# Fitting a minibinder to a plant thioesterase domain

How does a small helical protein grip a surface that is greasy in some places and polar in others? Exposed aromatic rings offer something to bury, but nearby backbone groups and charged side chains need partners if they are to give up their water. This site, on a thioesterase domain-containing protein from Platanthera zijinensis, presents both demands.

Target sequence: MASPPYTAPVENFFWRIRRHQDILEDSERKNFYSDMIVCHLKVDRNESGRIYCTLKVDASCANPHNTLHGGVVASVAAEVGLACAKMMAGEEFFLGEHNTAYLAAAGINAEIEVEGCILRKGRSVIVTCINFRIKESKKLAYTTRSTYYVMPVASL

Starting 80-residue minibinder: SLSAKELKKVLKKEFEDYFTTRGLDPKNPKDRKQAEDFKDQAQRVVLDAMKTASPEKRRKLSEFNLIMQIAFTEVAYPDQ

All structures and binding effects described here were computed, not measured. Mutations always refer to the binder, and each mutant was built on, and compared with, the best design so far.

## Mutant 1: K5M/A42L

K5, in the binder's first helix, grazed target F32, while A42, in the second, lay against target F13 and F14.

The calculation favored the pair, and both were kept. M5 settled against F32, and L42 added target V10 to the two rings. Either may have helped by covering more nonpolar surface.

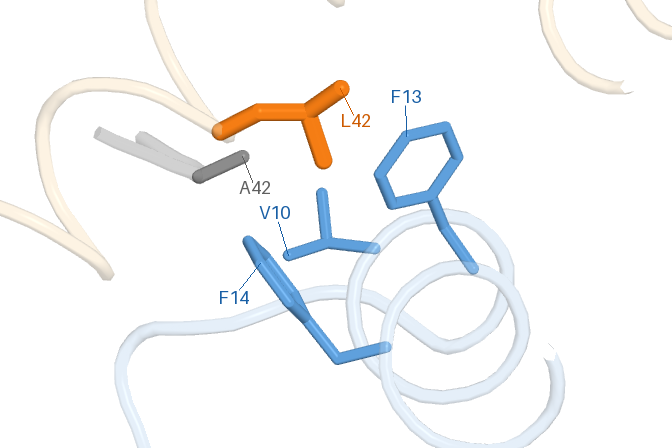
A42L beside target V10, F13 and F14, with the old side chain gray, the new one orange and target residues blue. These views use one predicted model apiece and draw its polar contacts as dashes; the discussion ignores those that don't recur across predictions.

## Mutant 2: E74D/Q80H

E74, in the third helix, touched target H69. The terminal Q80 rested on target Y102 and hydrogen-bonded through its backbone to target N63 and G70.

Predicted affinity was essentially unchanged, so neither was adopted. The shorter D74 hardly reached H69, while H80 added target A105 and preserved the backbone bonds, which need no particular side chain.

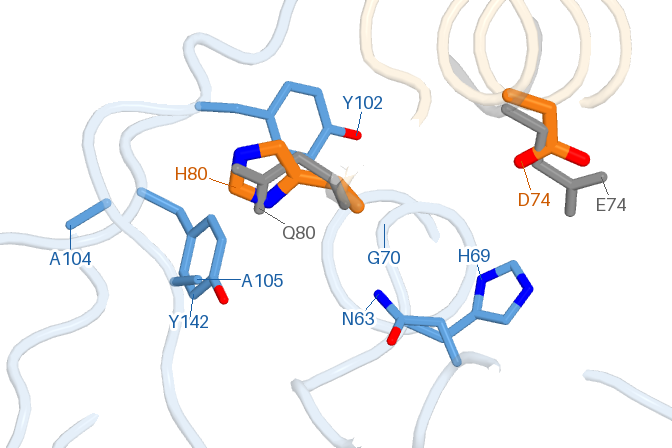
Q80H and E74D with target N63, H69, G70, Y102 and A105.

## Mutant 3: V45A/L47I

On the second helix, V45 contacted target Y6 and F14, and L47 contacted target Y149.

Computed binding went up, and both mutations were carried forward. A45 kept the same partners, while I47 also reached target G96 and E97. Isoleucine's branching may suit that strand, or the smaller alanine may have let the helix sit closer.

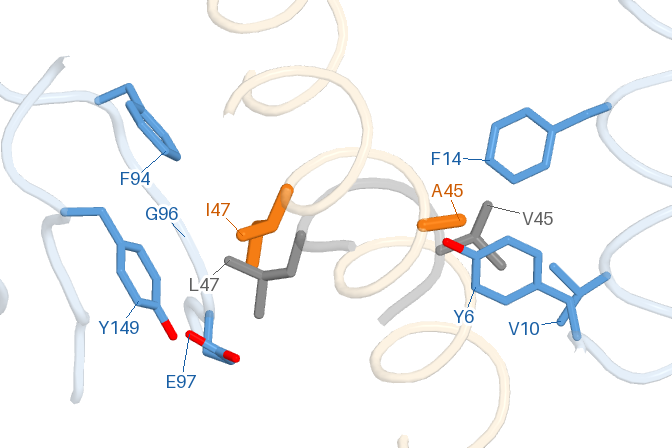
L47I and V45A with target Y6, F14, G96, E97 and Y149.

## Mutant 4: K51Y/R58Y

K51 had no lasting contact with the target. R58, in the third helix, lay along target M151 and P152.

This mutant was predicted to bind worse. Y51 reached P152 and Y58 kept the arginine's partners, but binder Q41 lost a hydrogen bond to target T7. Rigid rings may fit this edge less easily than flexible, charged chains.

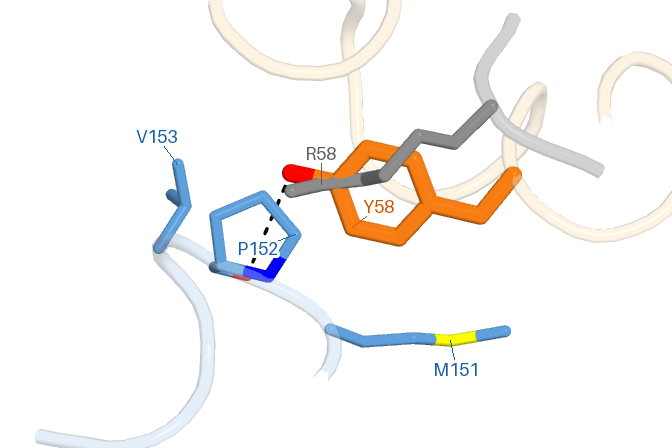
R58Y near target M151, P152 and V153.

## Mutant 5: D48W

D48, on the second helix, hydrogen-bonded to target Y6.

Predicted affinity fell. Tryptophan spread across target A2, S3, P4 and P5 but gave up the bond. Leaning on a probably mobile chain end seems a poor trade for a specific polar contact.

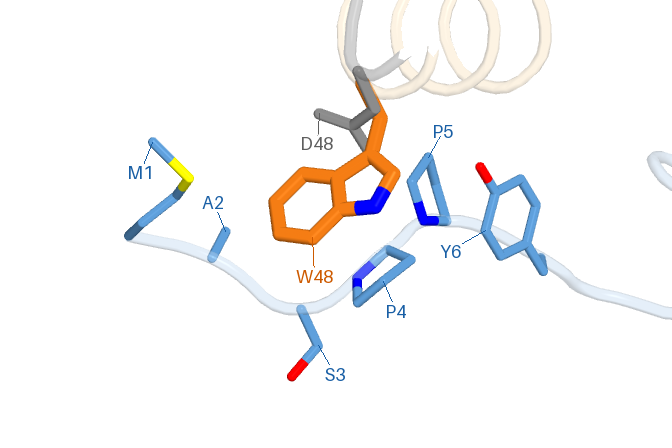
D48W beside the target's N-terminal stretch, M1 to Y6.

## Mutant 6: S1F/E6F

S1, at the binder's tip, brushed target R29 and F32. E6, in the first helix, touched target I23.

The calculation strongly disfavored the pair. It found no reliable bound arrangement, leaving no contacts to explain why two added aromatics fared so poorly.

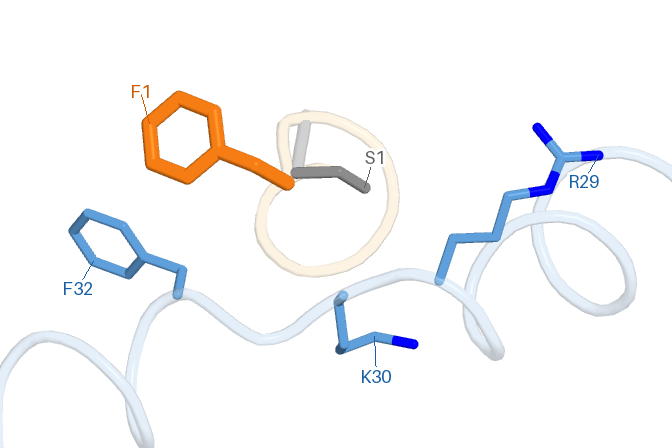
S1F near target R29, K30 and F32.

## Mutant 7: R59K/Q69R/Y77K

R59 had no steady partner, Q69 lay against target H98, and Y77, in the binder's tail, met target Y102.

Computed binding dropped sharply, and the binder could not be placed with confidence. Crowding an arginine against H98 or removing the tyrosine ring could each have been costly.

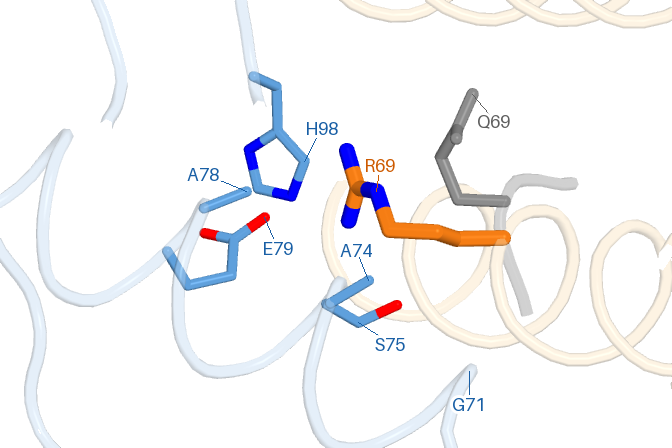
Q69R among target G71, A74, S75, A78, E79 and H98.

## Mutant 8: E6A/F15I/K60M

E6 touched target I23, F15 touched target F13, and K60 only skimmed target E25.

The trio was predicted to bind worse. A6 and I15 retained their partners, and M60 met target E28. The contacts offer little explanation, although methionine cannot complement those acidic residues as lysine might.

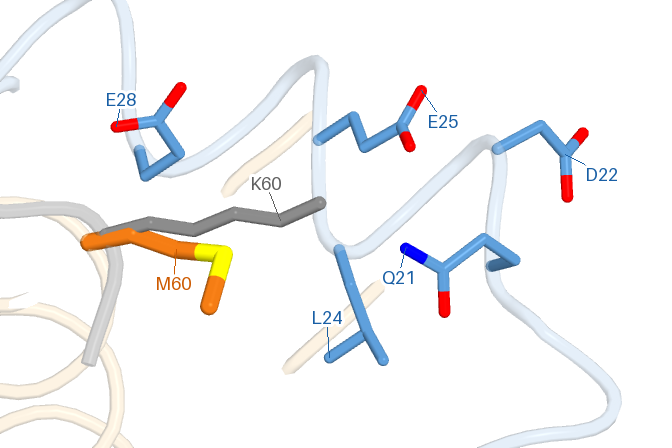
K60M near target E25 and E28.

## Mutant 9: V46I

V46, on the second helix, sat against target F14.

Predicted affinity rose substantially, making this the best design so far. I46 contacted the same ring, and its extra carbon probably filled the space more snugly. Elsewhere, binder E36 and D40 gained hydrogen bonds to target N99 as K39 lost one, so a subtle reseating may also have contributed.

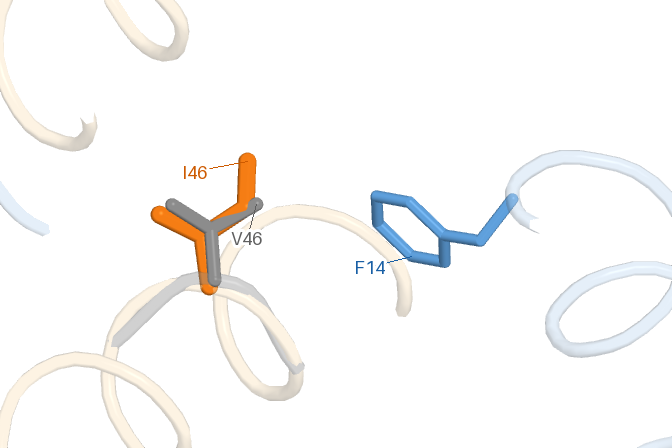
V46I against target F14.

## Mutant 10: L66A/Y77R

L66, in the third helix, contacted target L95, and Y77 leaned on target Y102.

Computed binding went down steeply, and no trustworthy complex emerged. Both mutations removed substantial nonpolar surface, a plausible cause, though their effects could not be separated.

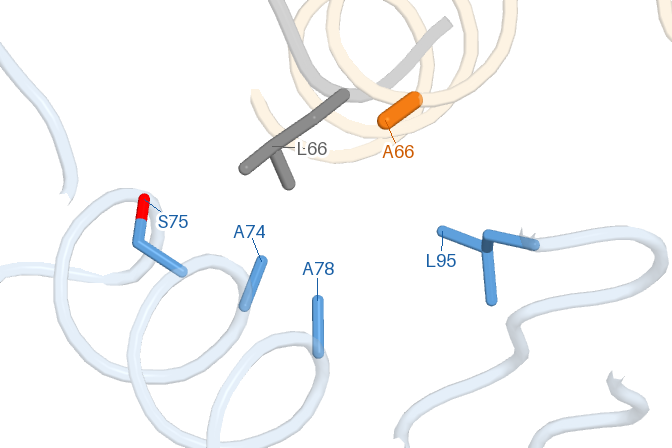
L66A with target A74, S75, A78 and L95.

## Mutant 11: E14M/D48T/Q80L

E14, in the first helix, lay against target F13 and I17 and formed a salt bridge with target R16. D48 bonded to target Y6, and Q80 met target N63, G70 and Y102.

This combination was heavily disfavored by the calculation, which left its position on the target uncertain. Methionine cannot form the salt bridge, one possible cost among several.

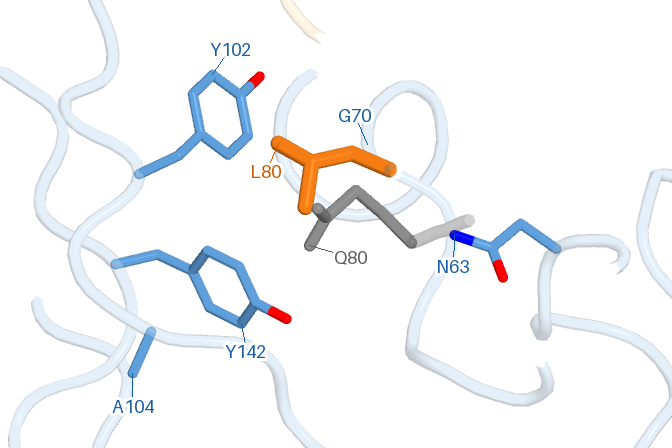
Q80L with target N63, G70, Y102, A104 and Y142.

## Mutant 12: D40L/I70Q

D40, on the second helix, hydrogen-bonded to target N99. I70, on the third, contacted target Y33.

Predicted affinity declined. L40 touched target E97 but could not bond to N99, while Q70 stayed beside Y33 and bonded to target N31 and S75. Those new bonds may not have repaid the cost of removing glutamine from water.

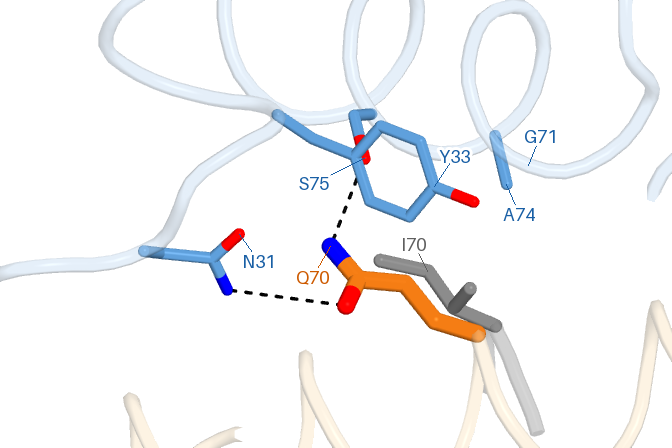
I70Q with target N31, Y33, G71, A74 and S75.

## Mutant 13: D40N

Here D40, hydrogen-bonded to target N99, was replaced by its neutral amide counterpart.

The calculation disfavored the swap. N40 made only glancing contact with N99, and binder E36 lost its bond to that residue while K39 gained one. In this setting, the polar network apparently rearranged for the worse.

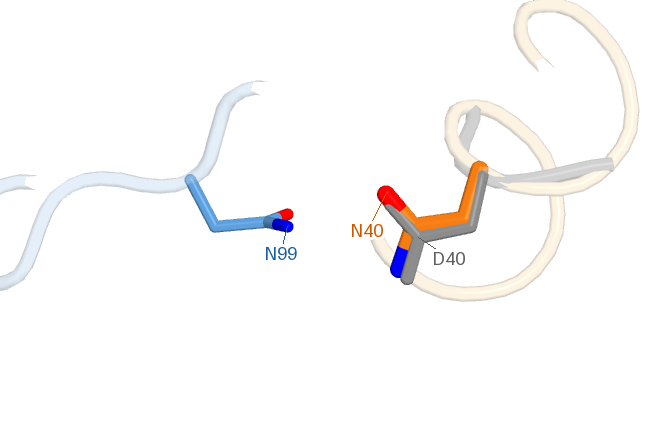
D40N beside target N99.

## Mutant 14: F38L/F64Q

F38, on the second helix, covered target P9, V10 and F13. F64, on the third, covered target F14, I17 and L24.

The mutant was predicted to bind far worse. L38 retained only V10, and Q64 touched I17 and target Q21. Both positions had let go of a target phenylalanine, probably leaving the hydrophobic patch poorly covered.

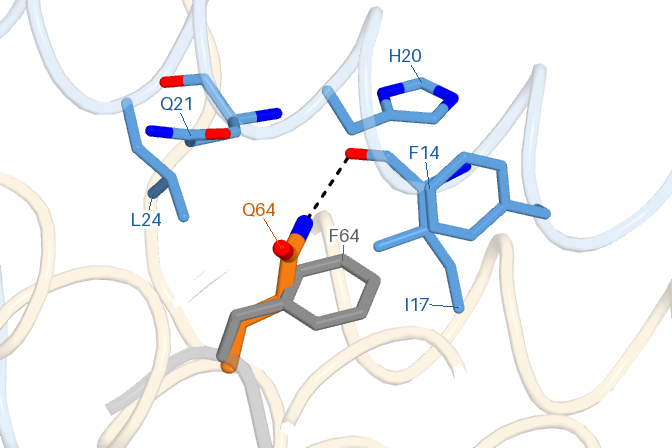
F64Q with target F14, I17, H20, Q21 and L24.

## Mutant 15: D40N/K51R/M68L

D40 bonded to target N99, K51 grazed target M151, and M68, in the third helix, contacted target F13.

Computed binding went up, and all three were kept. N40 bonded to N99 and touched target E97, which gained a salt bridge with binder R44. R51 lightly brushed target Y149, M151 and P152, and L68 stayed on F13. Since D40N alone had been disfavored, the gain presumably depended on one or both companions, perhaps through leucine's fit against the ring.

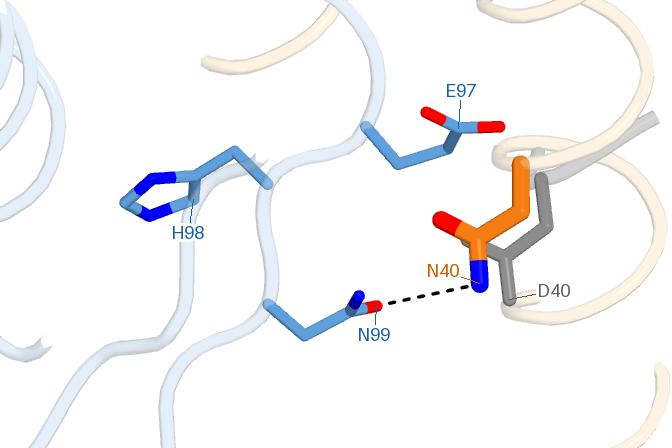
D40N with target E97, H98 and N99.

## Mutant 16: F15L/L68N

F15 by now had no persistent target contact, whereas L68 rested against target F13.

Predicted affinity fell sharply. L15 also stayed clear of the target, and N68 scarcely reached F13. A short amide is a poor cover for that ring, and losing F15 may have loosened the binder's own core.

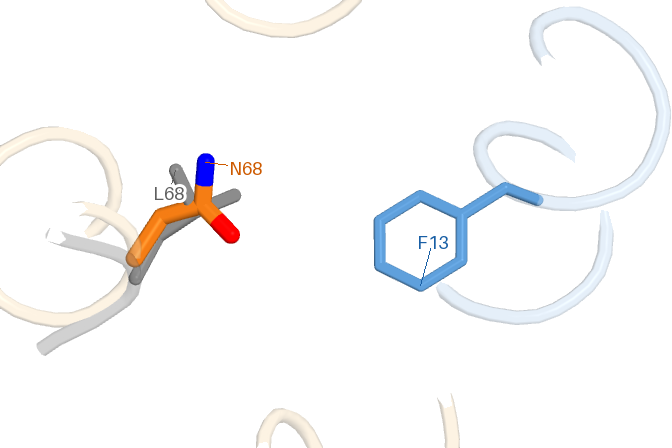
L68N beside target F13.

## Mutant 17: F38L/N40Q

F38 spanned target P9, V10 and F13, while N40 touched target E97 and bonded to N99.

The calculation came out strongly against this pair. L38 lost F13, and Q40 kept the N99 bond but left E97. Both mutants containing F38L had fared badly, suggesting that the ring's reach mattered, though it was never changed alone.

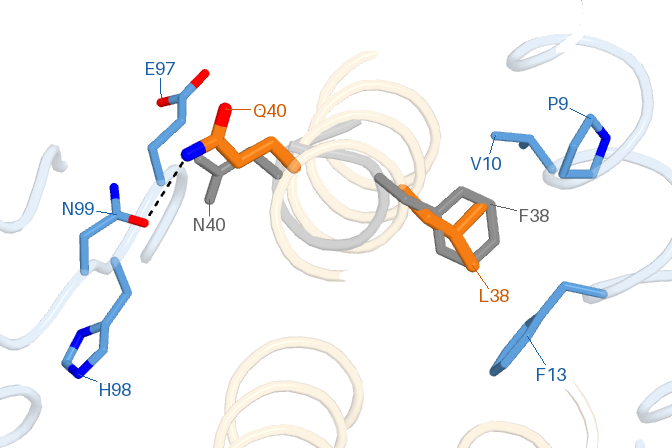
F38L and N40Q with target P9, V10, F13, E97, H98 and N99.

## Mutant 18: M50Y/T73W

M50, on the second helix, contacted target F94 and M151. T73, on the third, sat against target G70.

Computed binding dropped a long way. Y50 added a hydrogen bond to target E92, and W73 reached target H98, N99 and Y102. However, the binder shifted, breaking the bonds from its K39 to H98 and its N40 to N99. The larger rings probably did not fit the original arrangement.

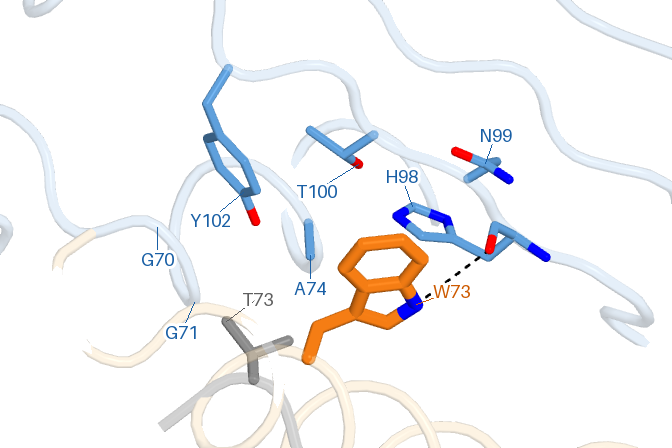
T73W with target G70, H98, N99 and Y102.

## Mutant 19: Y77L

Y77, in the tail, lay against target Y102.

Leucine here was predicted to bind much worse. It still touched Y102, so hydrophobic contact alone was apparently insufficient. A flat aromatic partner may be needed, consistent with the poor showing of the mutants carrying lysine or arginine here.

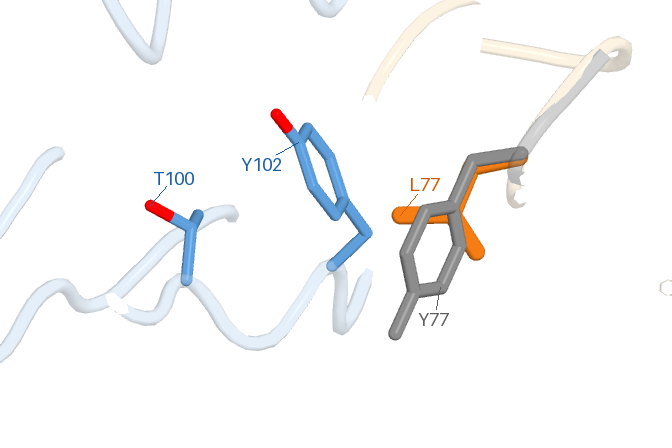
Y77L near target T100 and Y102.

## What this target wants from a binder

The best design overall was mutant 15, which carried K5M, D40N, A42L, V45A, V46I, L47I, K51R and M68L and was predicted to bind far better than the start.

Final sequence: SLSAMELKKVLKKEFEDYFTTRGLDPKNPKDRKQAEDFKNQLQRAIIDAMRTASPEKRRKLSEFNLILQIAFTEVAYPDQ

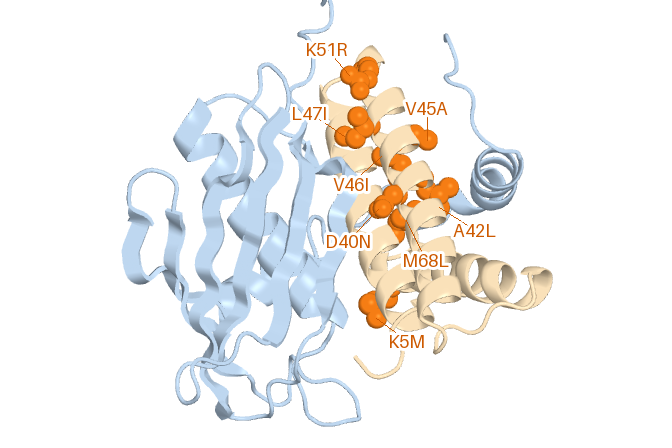
The final complex, with the target pale blue, the binder pale orange and side chains that differ from the start as orange spheres.

The predictions favor close hydrophobic cover of target F13 and F14, supplied by aromatic F38 and F64 and aliphatic L42, I46 and L68 on the binder. Binder I47 and M50 extend that cover toward target F94 and M151, and I70 meets target Y33. Single mutations support isoleucine at 46, aspartate over tryptophan at 48 and tyrosine over leucine at 77. The other preferences rest on combined changes.

Around this core, the favored design keeps polar partners: binder E14 for target R16, R44 for target E97, D48 for target Y6, and N40, in the company of R51 and L68, for target N99. Binder K39, Q43 and N65 satisfy the backbone of the target's strand.

The predictions argue against shrinking the aromatic anchors, making their greasy neighbors polar, or adding bulky rings at the edges or beside target G70. Modest changes in side-chain shape that preserve the surrounding polar contacts look most promising.